# Reshaping a minibinder for NrdR

Our target is the transcriptional repressor NrdR from Syntrophus.

Target sequence: MSSAGDLIDAYCLRCKLTLSHVVLFEVRGIIQKVKCRTCGAEHKYRGTKPERQPGVAPLKRTGARDRATPPSASKPEKVKPVLKEWTQKSGDLKDEGELRIYSLQESYSRGDVIRHPSFGIGFVEKIISETRMDVLFQDALRRMAMNIKAP

Starting minibinder: SRRRREREYREHRRLMQRYVYRYGGEEVDPEPLRRYGRMLLRQFREEEMTSQEFIREFYRIFRQLVRRRREELAQ

Every structure and binding outcome we discuss is a computer prediction, with nothing measured at the bench.

## Round 1: R5H+M49L

We begin with R5H+M49L, and predicted binding is much weaker. Binder R5, in helix 1, has no steady target contact, while M49, in the loop between helices 2 and 3, rests against target R37. The variant cannot be placed reliably, so contacts cannot tell us which mutation is responsible. We keep the starting design.

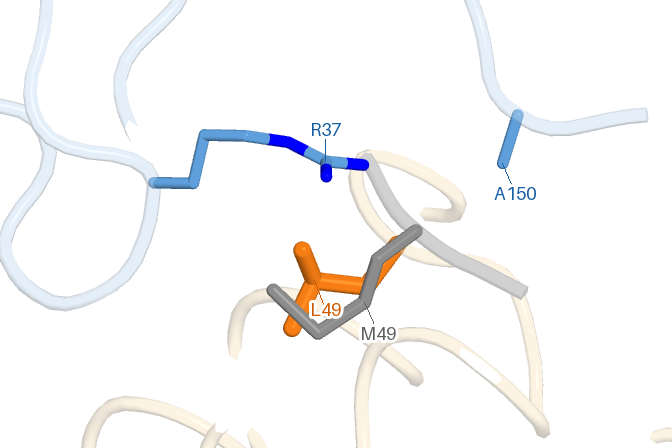
M49L, overlaid on the earlier pose, with the old side chain gray, the new one orange, and target R37 and A150 blue. Throughout, dashed lines are the polar contacts of just the one model drawn; a bond that most other predictions lack is treated as absent in the text.

## Round 2: R13E+Y36I

R13E+Y36I is predicted to boost binding. On helix 2, Y36 touches target C15 and L17 and hydrogen-bonds to the C15 backbone; isoleucine keeps only the L17 contact. A compact hydrophobic side chain may suit that leucine, though R13E, off the interface in helix 1, could also contribute. This becomes the best design so far.

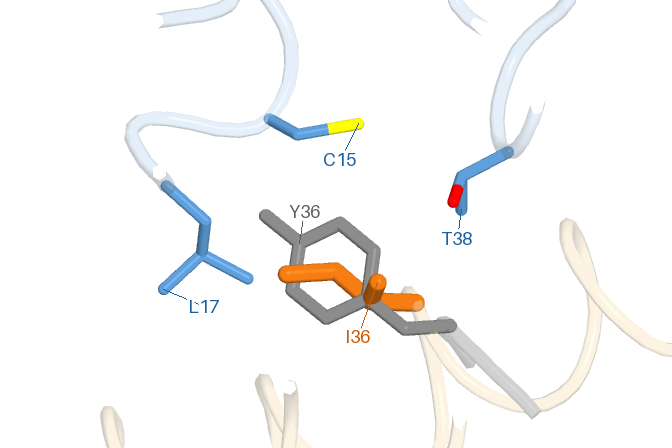
Y36I beside target C15, L17 and T38.

## Round 3: E46D+Q64N

With E46D+Q64N, the predicted effect is strongly negative. Binder E46 has no steady partner, but Q64, on helix 3, lies against target L17 and T18 and hydrogen-bonds to the T18 backbone. Asparagine may be too short to reach, although we have no trustworthy pose to check. We drop both.

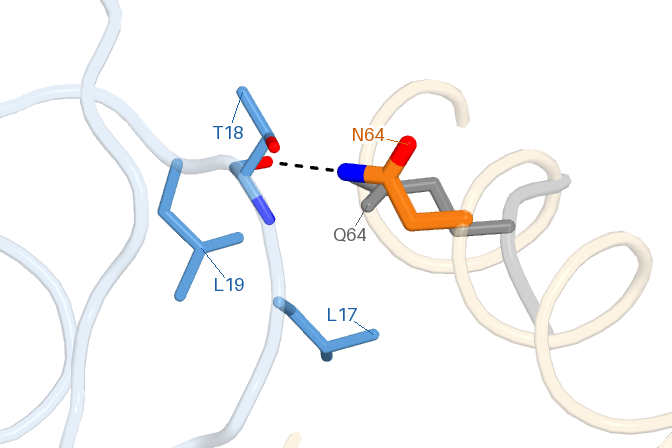
Q64N near target L17, T18 and L19.

## Round 4: Q43S+E46Q+R68F

The Q43S+E46Q+R68F variant is predicted to bind far more weakly, and we discard it. Beforehand, binder Q43 touches target T38, and R68 hydrogen-bonds to the backbone of target K16. Serine has less reach and phenylalanine's side chain cannot donate that bond, but without a dependable pose these remain possibilities.

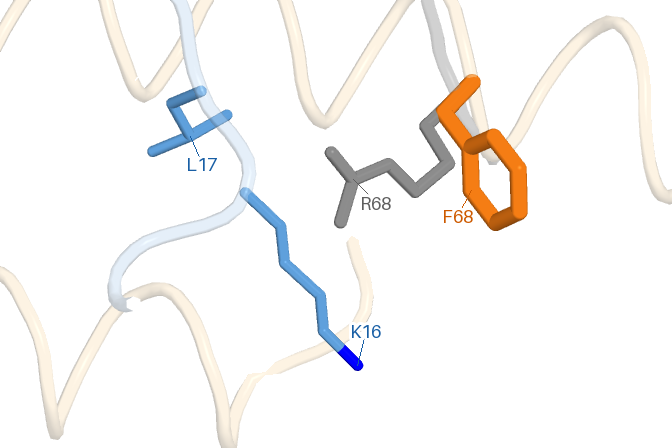
R68F, overlaid on the earlier pose, with target K16 and L17.

## Round 5: L15M+E48G+V66A

L15M+E48G+V66A leaves predicted binding about the same. Binder positions 15 and 66 stay off the interface. Loop position 48 gives up its backbone hydrogen bond to target R37 and just grazes A150 and P151, while binder I36 picks up target C15. These changes may cancel, and none is carried forward.

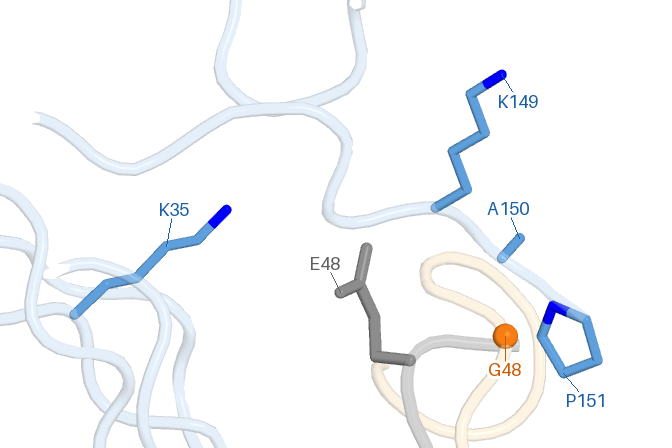
E48G with target K35, K149, A150 and P151.

## Round 6: I36N+Q52R+R68Q

For I36N+Q52R+R68Q, predicted binding is much weaker. Binder Q68 preserves the bond to target K16, and position 52 makes no steady contact. Polar N36, however, only brushes target L17, and binder Q43, M49 and E57 each lose packing. That suggests the hydrophobic contact at 36 helps seat the binder. We keep none of the three.

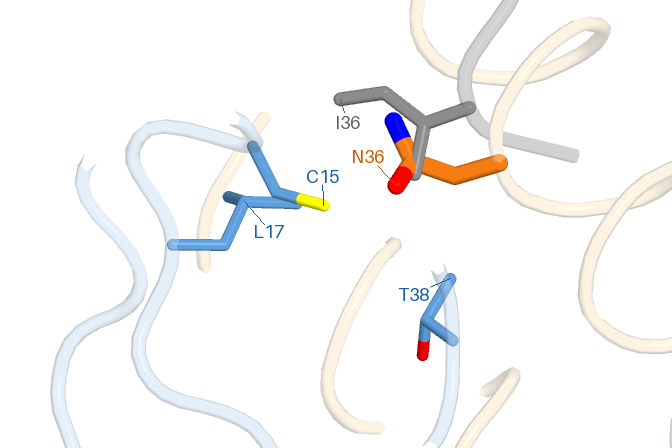
I36N beside target C15, L17 and T38.

## Round 7: E47D+Q64L

E47D+Q64L is predicted to diminish binding sharply, so we set it aside. Loop residue E47 only skims target K149 and A150, whereas leucine at 64 cannot supply glutamine's hydrogen bond to target T18. That loss is a plausible cause, though no reliable complex emerges.

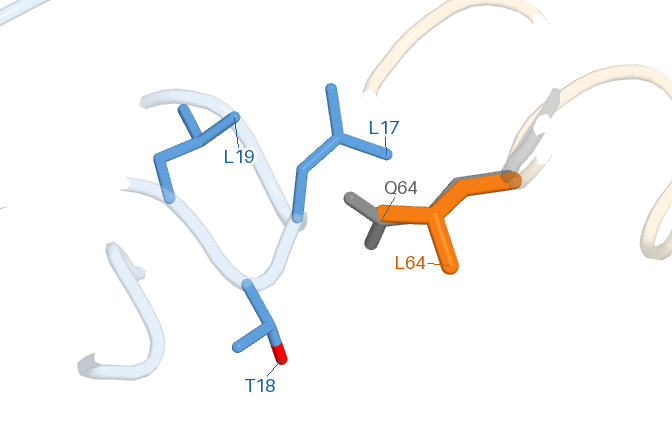
Q64L, overlaid on the earlier pose, near target L17, T18 and L19.

## Round 8: M39F+E47R

The predicted effect of M39F+E47R is negative. On helix 2, F39 keeps methionine's contacts with target T38 and C39 and adds R14, while binder R47 bonds backbone to backbone with target A150. Yet binder E57 loses its hold on target L19 and S20, which may outweigh those gains. Neither mutation stays.

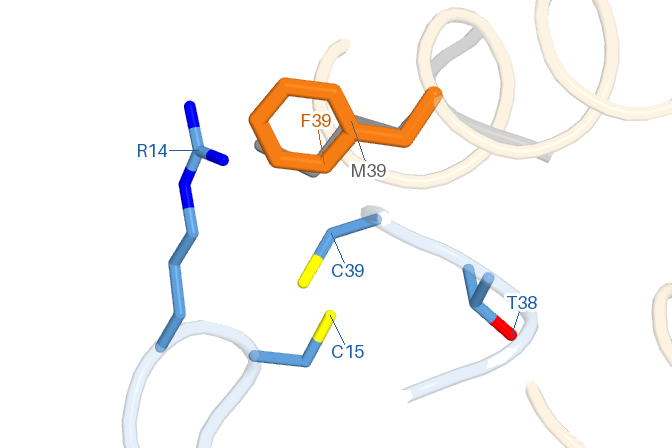
M39F among target R14, C15, T38 and C39.

## Round 9: E46A+E48G

With E46A+E48G, the design is predicted to bind more tightly. At the end of helix 2, A46 now brushes target A150, and G48 retains the hydrogen bond to target R37, which needs only the binder's backbone. Trimming two glutamates may help this corner settle, though E48G brings no gain in round 5's combination. This is now the best design so far.

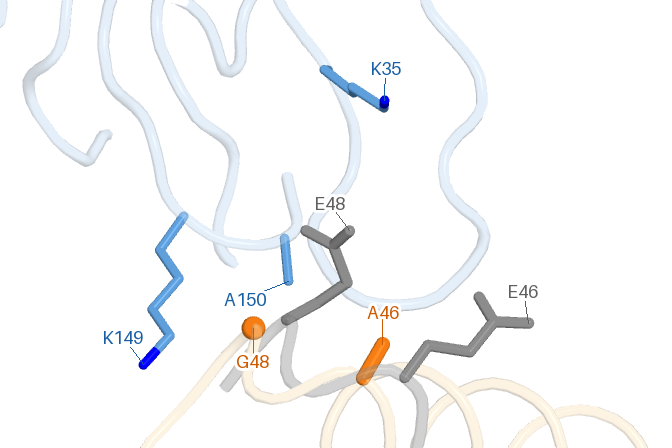
E46A+E48G near target K35, K149 and A150.

## Round 10: L40M+Q64E

L40M+Q64E makes predicted binding far weaker, and the binder's placement becomes uncertain. Binder L40 ordinarily sits against target T38, a fit methionine might disturb. Glutamate at 64 has glutamine's length but lacks its amide donor for the backbone of target T18. We leave both behind.

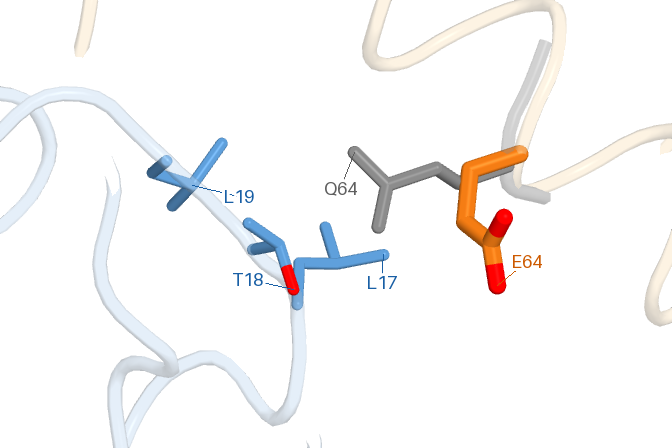
Q64E beside target L17, T18 and L19.

## Round 11: E47G+Q52E+V66A

After E47G+Q52E+V66A, predicted binding is stronger. Glycine removes the salt bridge that E47 by now makes with target K149, but binder Q43 and A46 both gain contact with target P151. Perhaps a more flexible loop lets helix 2 nestle closer, although positions 52 and 66, off the interface, may also matter. All three join the best design so far.

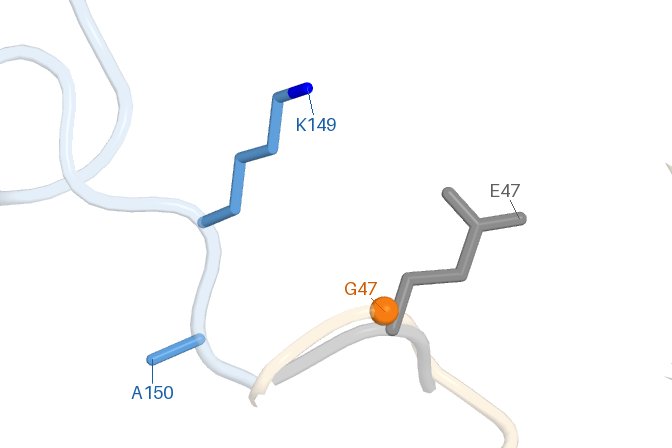
E47G with target K149 and A150.

## Round 12: A46G+G47E

A46G+G47E is predicted to diminish binding. Without its methyl group, binder position 46 hardly reaches target P151, and the restored E47 does not recover its salt bridge to target K149. We seem to lose a small nonpolar contact for nothing, so A46 and G47 stay.

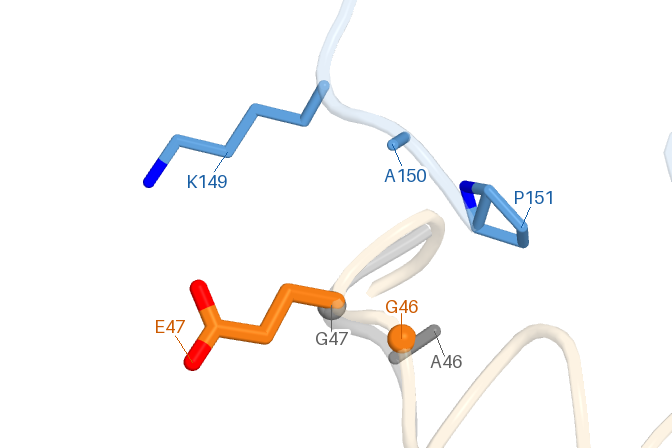
A46G+G47E beside target K149, A150 and P151.

## Round 13: M49F+L65R

The predicted effect of M49F+L65R is roughly neutral. F49 leans on target R37 as methionine does, and R65, like leucine, touches target L17, presumably through its hydrocarbon stem. Binder I36 switches from target L17 to T38. Both mutations appear tolerated, but we adopt neither.

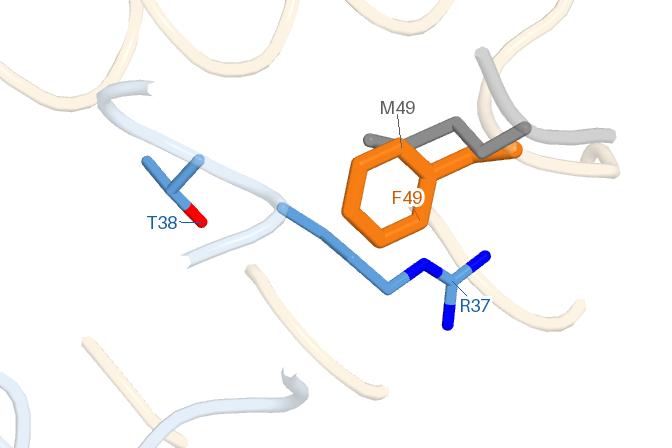
M49F near target R37 and T38.

## Round 14: I36Q+M39T

The I36Q+M39T variant is predicted to bind much more weakly. Q36 still touches target L17 and adds C15, but the shorter T39 loses target C39, and binder Q43 loses target T38. Polar side chains probably suit this face of helix 2 poorly, even where they make contact. We retain I36 and M39.

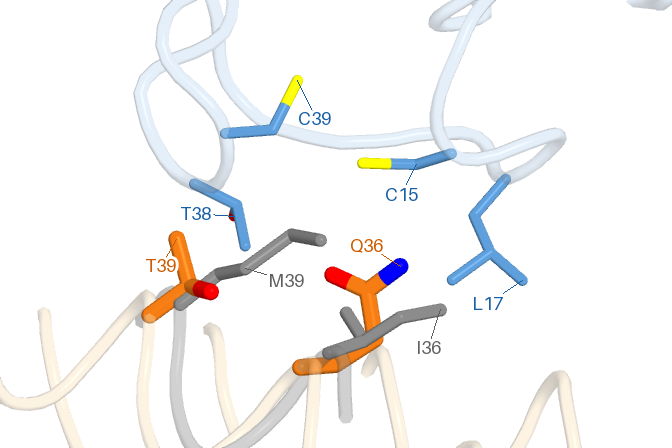
I36Q+M39T with target C15, L17, T38 and C39.

## Round 15: G48R+E57A

G48R+E57A has a large negative effect on predicted binding. R48 loses the backbone bond to target R37. On helix 3, A57 loses glutamate's packing against target L19 and S20 and its hydrogen bond to the S20 backbone. The binder shifts, perhaps because two anchors go at once, and its M39 and Q43 shed contacts too. We discard the pair.

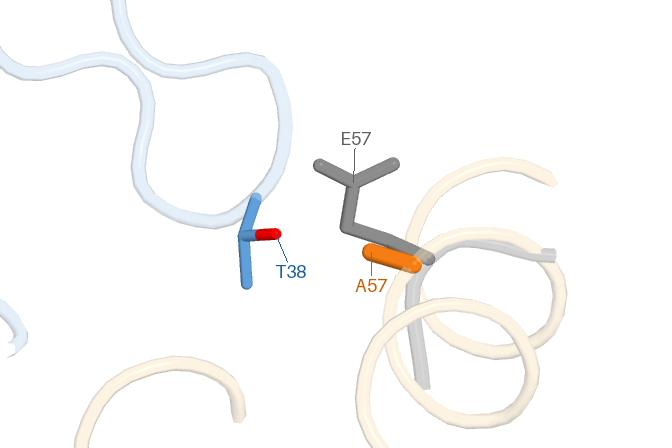
E57A, with the old binder overlaid on the new pose, and target T38.

## Round 16: Q43E+E57M+I61V

Predicted binding is far weaker with Q43E+E57M+I61V. The mutations add charge where binder Q43 meets target R37, T38 and P151, remove the carboxylate facing target S20, and shorten I61, which touches target L17 and L19. With no credible pose, we cannot divide the blame, and all three are dropped.

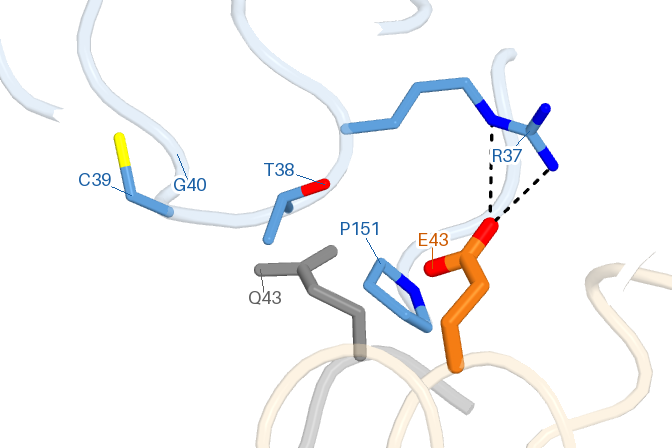
Q43E among target R37, T38, C39, G40 and P151.

## Round 17: A46E+G48S+Q64L

A46E+G48S+Q64L is predicted to diminish binding greatly, and we pass over it. E46 still touches target P151, and S48 keeps the backbone bond to target R37. L64 stays against target L17 but loses the T18 hydrogen bond, while binder I36, Q43 and I61 each lose a contact. Again, packing alone seems insufficient at 64.

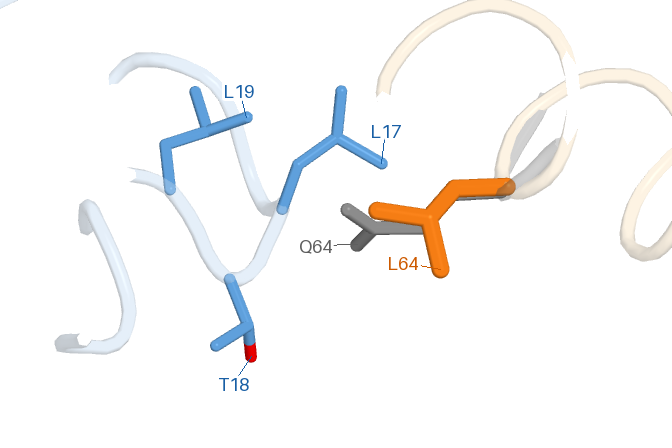
Q64L beside target L17, T18 and L19.

## Round 18: L40N+E53R+R60F

With L40N+E53R+R60F, predicted binding is much weaker. Two helix 3 salt bridges are at stake: binder E53 with target R37, and binder R60 with target D9. R53 would face a like charge, F60 has none, and N40 puts a polar group by target T38. That is inference, since the pose is unresolved. We keep none of them.

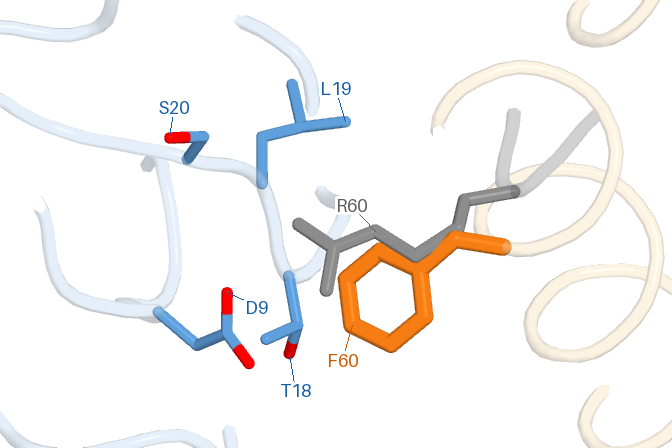
R60F near target D9, T18, L19 and S20.

## The resulting design: R13E+Y36I+E46A+E47G+E48G+Q52E+V66A

Our overall best comes from round 11. It is predicted to bind far more tightly than the start, with a confidently modelled interface.

Final sequence: SRRRREREYREHERLMQRYVYRYGGEEVDPEPLRRIGRMLLRQFRAGGMTSEEFIREFYRIFRQLARRRREELAQ

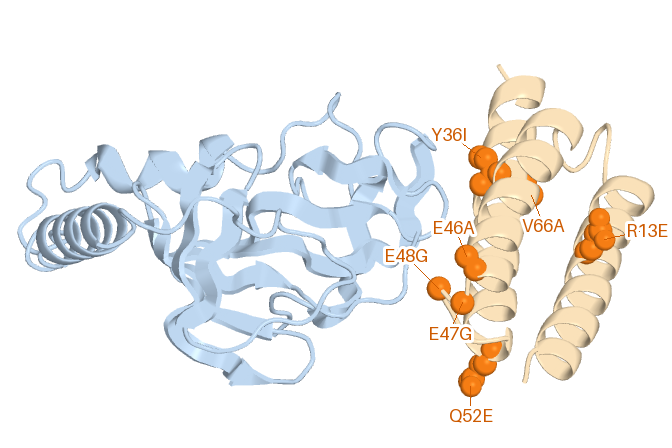
The final complex, with the target pale blue, the binder pale orange, and side chains that differ from the start as orange spheres.

## What NrdR wants from a binder

The predictions favor a helix 3 that follows the target strand from K16 to S20. Binder E57, Q64 and R68 hydrogen-bond to its backbone, I61 and L65 cover its leucines, and acidic E53 and basic R60 pair with target R37 and D9.

On helix 2, they favor hydrophobic I36, M39 and L40 against target L17, T38 and C39, with Q43 and a small A46 reaching target P151. In the loop, they lean toward glycines at 47 and 48, followed by methionine or phenylalanine against target R37.

Because the mutations come in groups, advice on any single position is tentative. Still, the predictions argue against polar residues at binder positions 36, 39 and 40, extra bulk at 39, and disrupting E57 or the helix 3 salt bridges. Most consistently, they favor keeping Q64: every variant that replaces it is predicted to bind far more weakly.